Q: Which surface of the target, the head decoration protein from Azospirillum, does this 65-residue minibinder cover?

The target sequence is: MTPASFSSQTSQPLPSLIAGDFPRVTRLVTIASGAGVLPAGAVLGRIAAGGKFTLSAAASSDGSEAVRAVLAEPVDASLSDVVAVVYLSGEFNAGELTFGAGHSAASAADALRDLSIFL

The starting binder is: SRRRREIKAMLYDLAEIFGYKYEFGYFLARLINGQEKKAEKYIGYEANPEIRRLMKEILKEMKAA

Backbone model:
Amino acid sequence: MTPASFSSQTSQPLPSLIAGDFPRVTRLVTIASGAGVLPAGAVLGRIAAGGKFTLSAAASSDGSEAVRAVLAEPVDASLSDVVAVVYLSGEFNAGELTFGAGHSAASAADALRDLSIFL
Amino acid sequence: SRRRREIKAMLYDLAEIFGYKYEFGYFLARLINGQEKKAEKYIGYEANPEIRRLMKEILKEMKAA
Repeated sequence: MTPASFSSQTSQPLPSLIAGDFPRVTRLVTIASGAGVLPAGAVLGRIAAGGKFTLSAAASSDGSEAVRAVLAEPVDASLSDVVAVVYLSGEFNAGELTFGAGHSAASAADALRDLSIFL
Repeated sequence: SRRRREIKAMLYDLAEIFGYKYEFGYFLARLINGQEKKAEKYIGYEANPEIRRLMKEILKEMKAA
């Protein structure tokens, strides 16, 4: 039986990434091949054609330029698609996020807040 | 190999429906990514005995294929 207050036998969120208790809704998504090595906390966008995710870069034109989720675990999608857990909501430490080119905590804060992702 | 492809297709369906369930979600992701050894630990993390039984059955089917 797992103790109520702590369990080393669970998949715990990264403590440095999480800033508060707002509920974290999670989902599995496919990280597109070619997205490279991404750390937990990478801010992702969704590619409209096919629905795969990649690091959100502001200059993209395939839909992934719009921030959509926070990567919950590190992945290496350099050579293949990788299925990974993402957060669709929650409170995160802005300094622990990884933004793609053209995005920053300041520039993305309102769009993320509209998704219930709070920095 | 044919059986493994069929099971992998089932895993994608399960991930679409149930991937939000913490330990089960990580378990499914590992299996879909071909990381069966890494997937096993999530069975031990799962507190719900019915879900744990399902995870064991899925892993058994993967290994038998």

A: It covers a patch of strands, including target Thr26, Leu28, Val83 and Val85, and nearby loops carrying Ser11 and Glu73. The binder's second helix supplies most of the starting contacts. All structures and outcomes here are computed, not measured, and may be mistaken. Each mutant is built from and compared with the best design so far, called the reference.

Q: What does Gly19Arg do in the binder?

A: Gly19, in the loop before helix 2, only grazes target Leu28. The change is computed to be favorable, and this mutant becomes the reference. Arg19 rests against target Val25 and forms a backbone-to-backbone hydrogen bond with Thr26, while binder Glu16 gains a salt bridge to target Arg27. Replacing a flexible glycine probably steadies the loop against the strand.

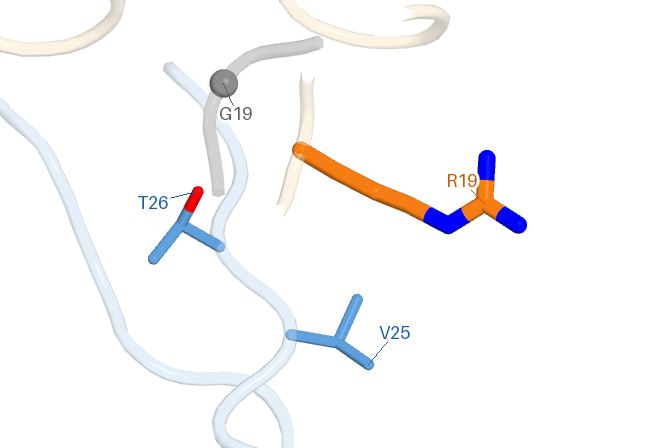
Gly19Arg is shown by target Val25 and Thr26, with the old binder overlaid on the new pose, the old residue gray, the new one orange and the target blue. These views use one predicted model apiece and draw its polar contacts as dashes; only those that persist from model to model count as bonds in the text.

Q: What about Arg19Pro, Tyr22Glu and Glu23Asn together?

A: Arg19 holds target Val25 and Thr26. In helix 2, Tyr22 touches target Thr26 and bonds to the Arg24 backbone, and Glu23 bonds to target Ser11. The modelled interface improves greatly, and all three changes enter the reference. Pro19 keeps the backbone pairing and Asn23 the Ser11 bond, although the Arg27 salt bridge goes. Glu22 lies against target Pro13, Thr26 and Tyr87, hydrogen bonding to that tyrosine. A stiffer loop and this new polar contact may both help, but their shares cannot be separated here.

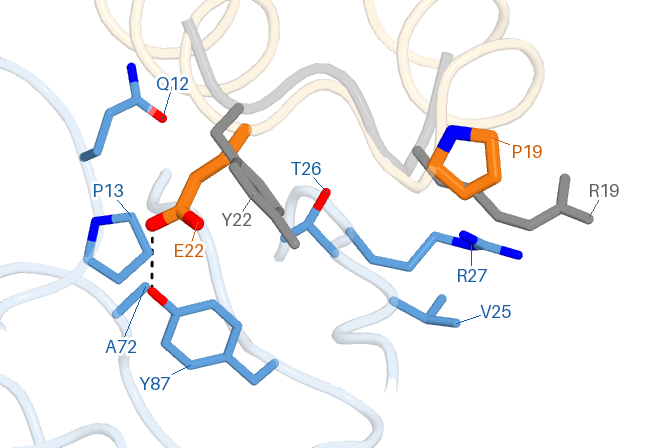
Tyr22Glu and Arg19Pro appear with target Pro13, Val25, Thr26 and Tyr87.

Q: How does Tyr26Arg fare?

A: Binder Tyr26, in helix 2, spans target Ser11, Glu73 and Val85. Predicted affinity is about the same, so the reference stays. Arginine retains Ser11 and Val85 and trades the Glu73 contact for a hydrogen bond to the target Ala72 backbone. Its long stem may stand in for much of the ring.

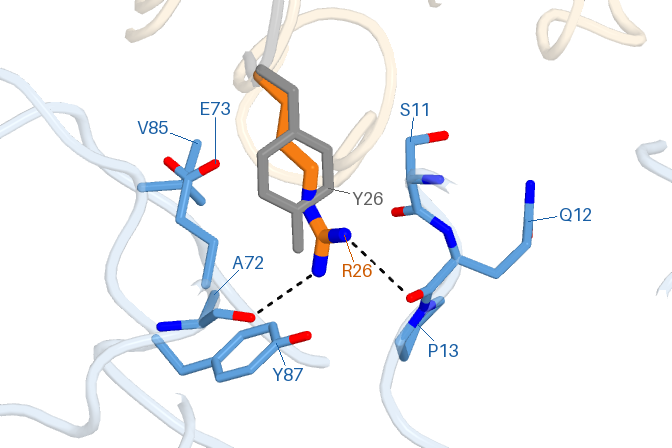
Tyr26Arg is drawn among target Ser11, Ala72, Glu73 and Val85.

Q: And Phe18Glu?

A: Phe18, in the binder loop, just brushes target Thr26. The mutant is a much poorer predicted binder. Glu18 makes no lasting target contact, even though binder Glu16 regains its salt bridge. The phenylalanine may support the binder's own fold, a job poorly suited to a charged side chain.

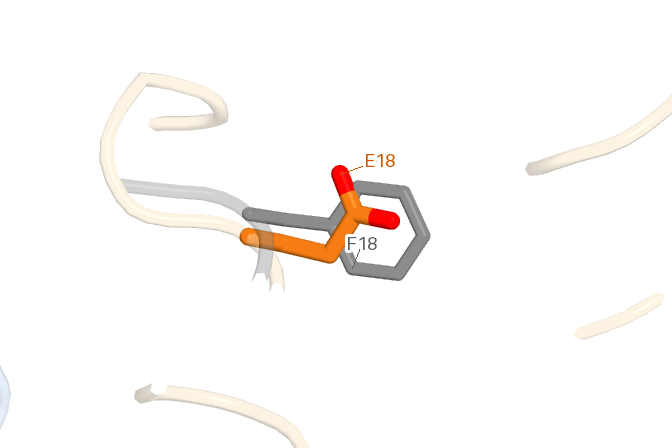
Phe18Glu is shown with no target residue near enough to draw.

Q: What happens with Gly25Trp, Ile32Met and Asn33Phe?

A: All sit in helix 2. Gly25 lightly touches target Leu28 and Val85, while Ile32 and Asn33 lean on target Val83, with Asn33 also bonding to its backbone. The combination is computed to be strongly unfavorable. No reliable binding arrangement emerges. Added bulk or loss of the asparagine's hydrogen bond could be responsible, but no single change can be blamed.

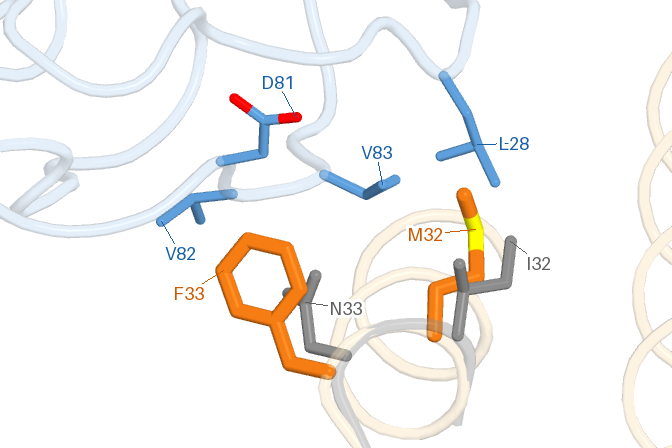
Asn33Phe and Ile32Met are overlaid on the reference pose near target Leu28, Val82 and Val83.

Q: What is the effect of Tyr20Glu?

A: Binder Tyr20 reaches from the loop across target Pro23, Arg24 and Val25. The change is computed to be roughly neutral and is not kept. Glu20 merely skims Arg24, suggesting that the ring's packing adds little, or that a negative charge near that arginine compensates.

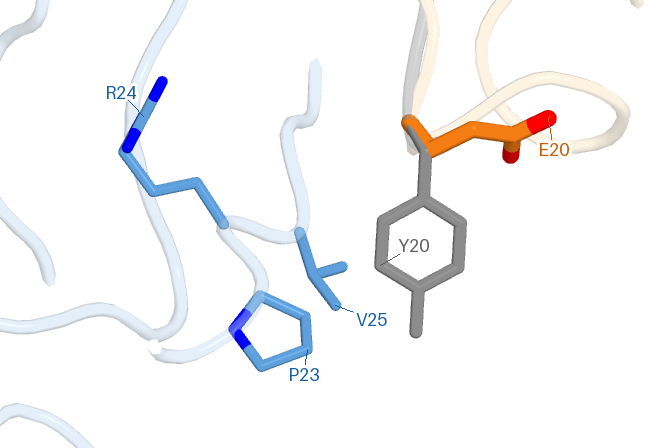
Tyr20Glu faces target Pro23, Arg24 and Val25.

Q: How about Glu22Val, Gly25Met and Ala29Trp?

A: Along helix 2, Glu22 engages target Pro13, Thr26 and Tyr87, Gly25 grazes target Leu28 and Val85, and Ala29 meets target Val83. The modelled interface deteriorates sharply. The binder cannot be placed with confidence, so new contacts are unknown. Valine cannot make the Tyr87 hydrogen bond, and the larger residues may crowd the strands, though the causes remain entangled.

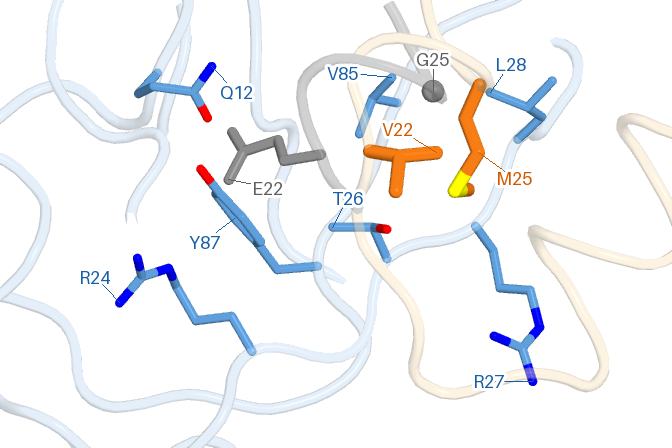
Glu22Val and Gly25Met are superimposed on the reference pose by target Thr26, Leu28, Val85 and Tyr87.

Q: What does Glu16Leu do?

A: In the reference, Glu16 of helix 1 lies against target Arg27 without a salt bridge. The change is expected to leave affinity about where it is, and the reference stands. Leucine touches the same arginine, so this contact probably does not depend on charge.

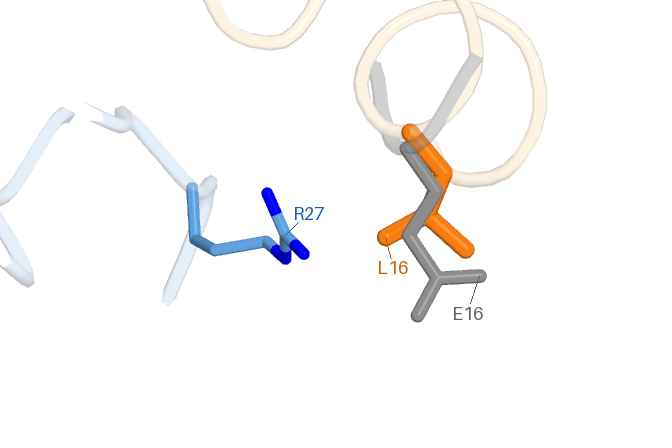
Glu16Leu sits beside target Arg27.

Q: And Pro19Gly?

A: Binder Pro19 pairs its backbone with target Thr26. Glycine is expected to reduce affinity greatly. The pairing survives, but binder Tyr20 loses contact with target Arg24 and Val25. Since both arginine and proline outperform glycine here, a less flexible loop is the likely advantage.

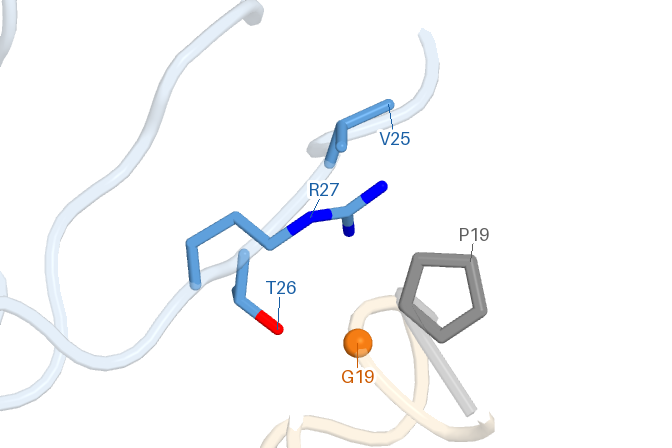
Pro19Gly is shown along target Val25, Thr26 and Arg27.

Q: What comes of Tyr42Asn?

A: Tyr42, in helix 3, rests on target Ser11. This mutant is a poorer predicted binder. Asn42 has no steady partner on the target, and binder Tyr45 also lets go of target Thr10 and Ser11. The large ring may help seat helix 3 against this loop.

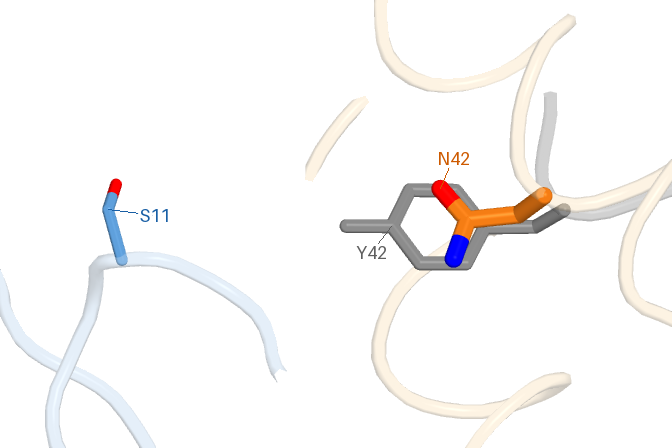
Tyr42Asn appears near target Ser11.

Q: How does Asn48Leu compare?

A: Asn48, in the loop after helix 3, has no persistent target contact. The change is computed to be very unfavorable. The complex no longer has a dependable pose, and the contacts do not explain why. A small polar residue may be needed to shape the binder's turn.

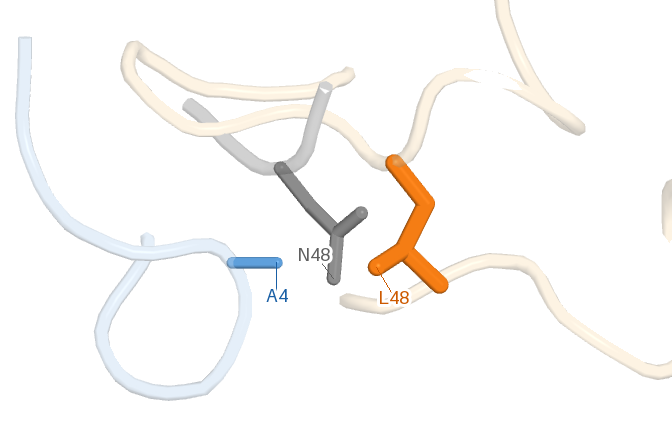
Asn48Leu is laid onto the reference pose near target Ala4.

Q: What about Tyr12Arg, Asn33Ile and Asn48Trp?

A: Tyr12, in helix 1, touches target Leu28, Asn33 bonds to the target Val83 backbone, and Asn48 has no regular target partner. The result is a far poorer predicted binder. Its placement is uncertain. Isoleucine lacks asparagine's bonding amide, and position 48 again becomes large and hydrophobic, but any of the three changes could contribute.

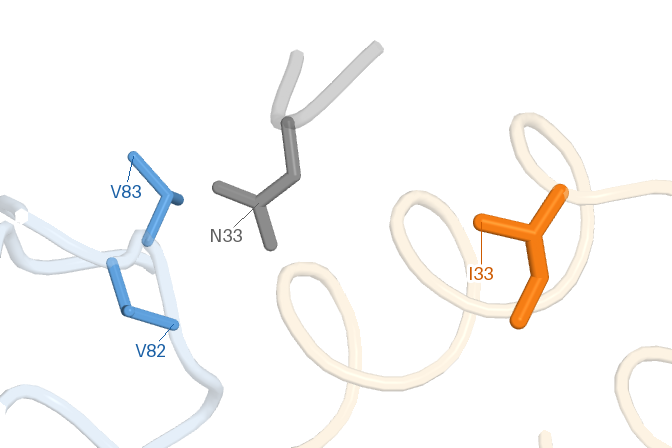
Asn33Ile is overlaid on the reference pose by target Val82 and Val83.

Q: And Asn23Pro, Leu28Ala and Ala47Lys?

A: Binder Asn23 bonds to target Ser11, the binder's Leu28 in helix 2 grazes the target's Leu28, and loop residue Ala47 holds nothing on the target. Together the changes are expected to reduce affinity. Pro23 loses the hydrogen bond, Ala28 still makes only faint contact, Lys47 finds no partner, and binder Tyr45 leaves target Thr10. The lost bond or looser packing within the binder could account for this.

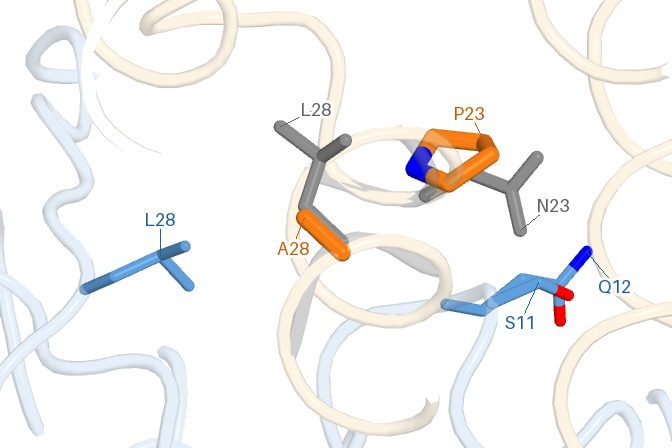
Asn23Pro and Leu28Ala are drawn with target Ser11, Gln12 and Leu28.

Q: What does Ala29Tyr do?

A: Binder Ala29 sets its methyl group against target Val83. With tyrosine, the modelled interface deteriorates severely. No convincing pose remains. Helix 2 probably lies too close to the strand here for a ring, which also fits the mutant containing Ala29Trp.

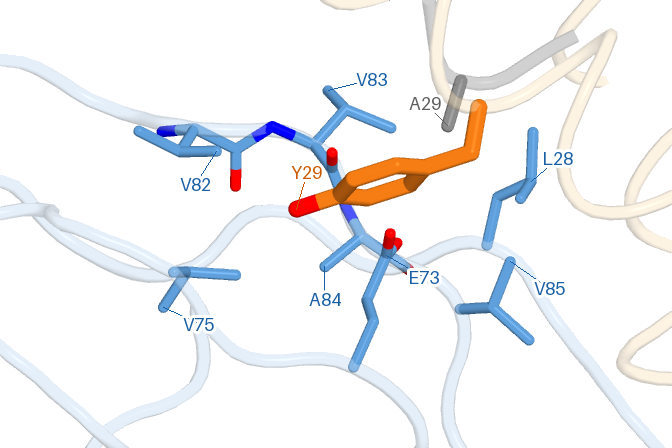
Ala29Tyr is placed on the reference pose among target Leu28, Glu73, Val83 and Val85.

Q: How about Glu22Arg?

A: Binder Glu22 nestles among target Pro13, Thr26 and Tyr87 and bonds to the tyrosine. Reversing its charge is computed to be highly unfavorable. Arg22 keeps no stable contact, Pro19 loses its backbone pairing with target Thr26, and Tyr20 slips off target Arg24 and Val25. Glutamate's size and ability to accept a hydrogen bond seem to anchor the neighboring loop as well.

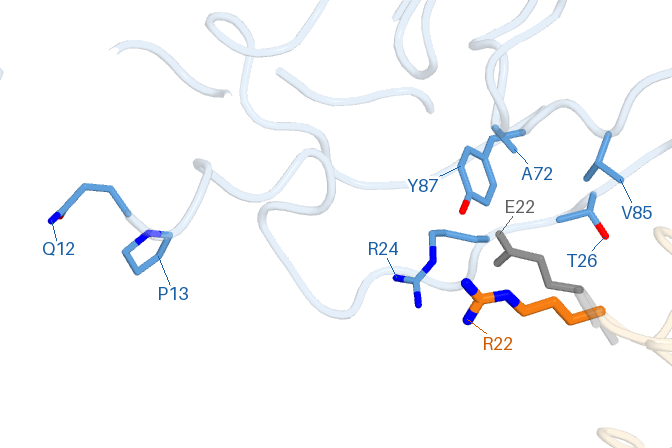
Glu22Arg is shown with target Pro13, Arg24, Thr26 and Tyr87.

Q: What happens with Asn48Ser?

A: Binder Asn48 makes no steady contact with the target. The mutant is a comparable predicted binder and is not carried forward. Serine likewise stays unengaged. Binder Tyr26 gains target Ala72, while Tyr42 and Tyr45 lose contacts around target Ser11, so those contacts may be dispensable. Tolerance of serine but not leucine fits a turn that prefers small polar residues.

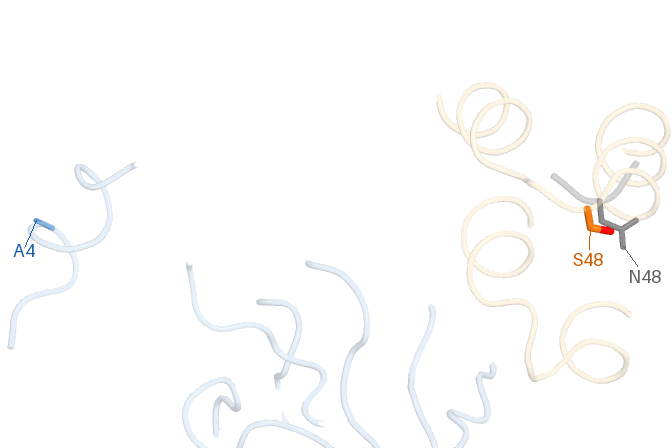
Asn48Ser appears near target Ala4.

Q: And Gly25Gln?

A: Binder Gly25 scarcely reaches target Leu28 and Val85. The change is expected to enhance affinity, and it joins the reference. Gln25 fits against target Thr26, Leu28 and Val85, probably filling space that glycine leaves empty and perhaps stabilizing the helix. Tryptophan and methionine appear here only alongside other changes, so those mutants do not show that this position must be tiny.

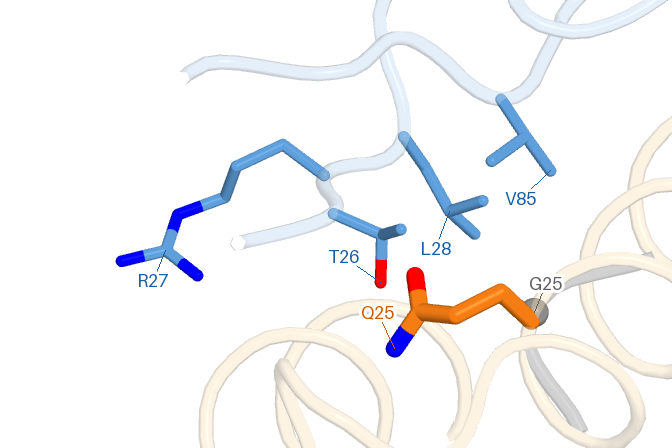
Gly25Gln faces target Thr26, Leu28 and Val85.

Q: What does Ala47Lys do alone?

A: Binder Ala47 sits in a loop without a lasting target contact. The modelled interface is essentially unchanged, and the reference keeps alanine. Lysine also finds no partner, which suggests that Asn23Pro, Leu28Ala or both explain the decline in the earlier combination.

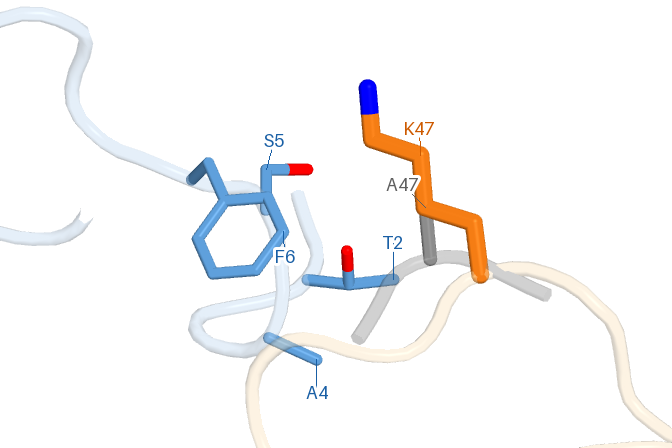
Ala47Lys is drawn near target Thr2, Ala4, Ser5 and Phe6.

Q: And Asn33Phe alone?

A: Binder Asn33 touches target Val83 and hydrogen bonds to its backbone. Phenylalanine makes this a much poorer predicted binder. There is no trustworthy pose to inspect. A ring cannot replace the amide's hydrogen bond and may be too bulky, and the same missing bond could contribute to both combinations that alter this position.

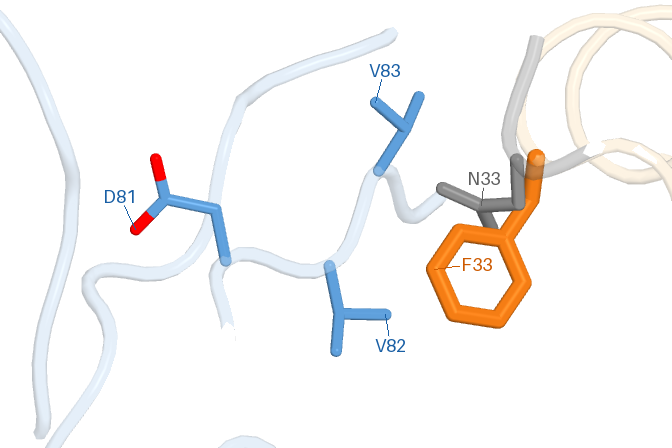
Asn33Phe is superimposed on the reference pose beside target Asp81, Val82 and Val83.

Q: Which design is best overall?

A: It is the reference carrying Gly19Pro, Tyr22Glu, Glu23Asn and Gly25Gln, a far better predicted binder than the start, with a confidently modelled interface.

Its sequence is: SRRRREIKAMLYDLAEIFPYKENFQYFLARLINGQEKKAEKYIGYEANPEIRRLMKEILKEMKAA

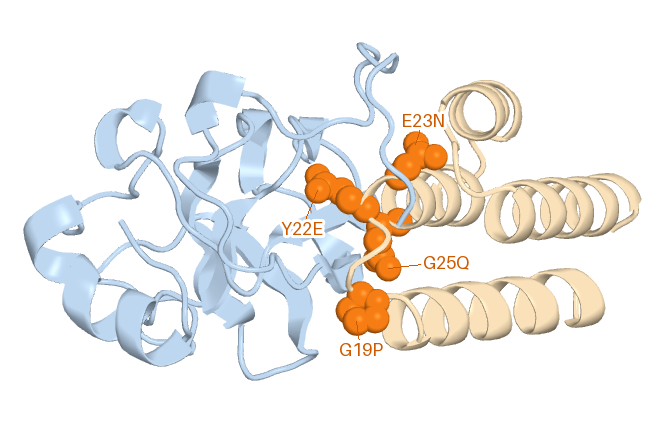
The whole final complex shows the target in pale blue and the binder in pale orange, with side chains that differ from the start as orange spheres.

Q: What does this target want from a binder?

A: The predictions favor a helix lying across the target's strands with hydrogen bonds at both ends. At one end, they favor a restrained residue such as proline at binder position 19, pairing with the target Thr26 backbone, and glutamate at 22, bonding to target Tyr87. At the other, they favor asparagine at 33, bonding to the target Val83 backbone. In between, glutamine at 25 suits target Leu28 and Val85, and a small alanine at 29 suits Val83.

The modelled interface also keeps binder Ile32 on target Val83, a salt bridge from binder Arg30 to target Glu73, and binder Asn23, Tyr26, Tyr42 and Tyr45 around target Ser11. Binder positions 16, 20, 26 and 47 tolerate the substitutions tried. The predictions argue against glycine at 19, arginine at 22, aromatic rings at 29 or 33, and shortening Tyr42 to asparagine. They also favor keeping Phe18 and a small polar residue at 48, although these make little or no contact with the target.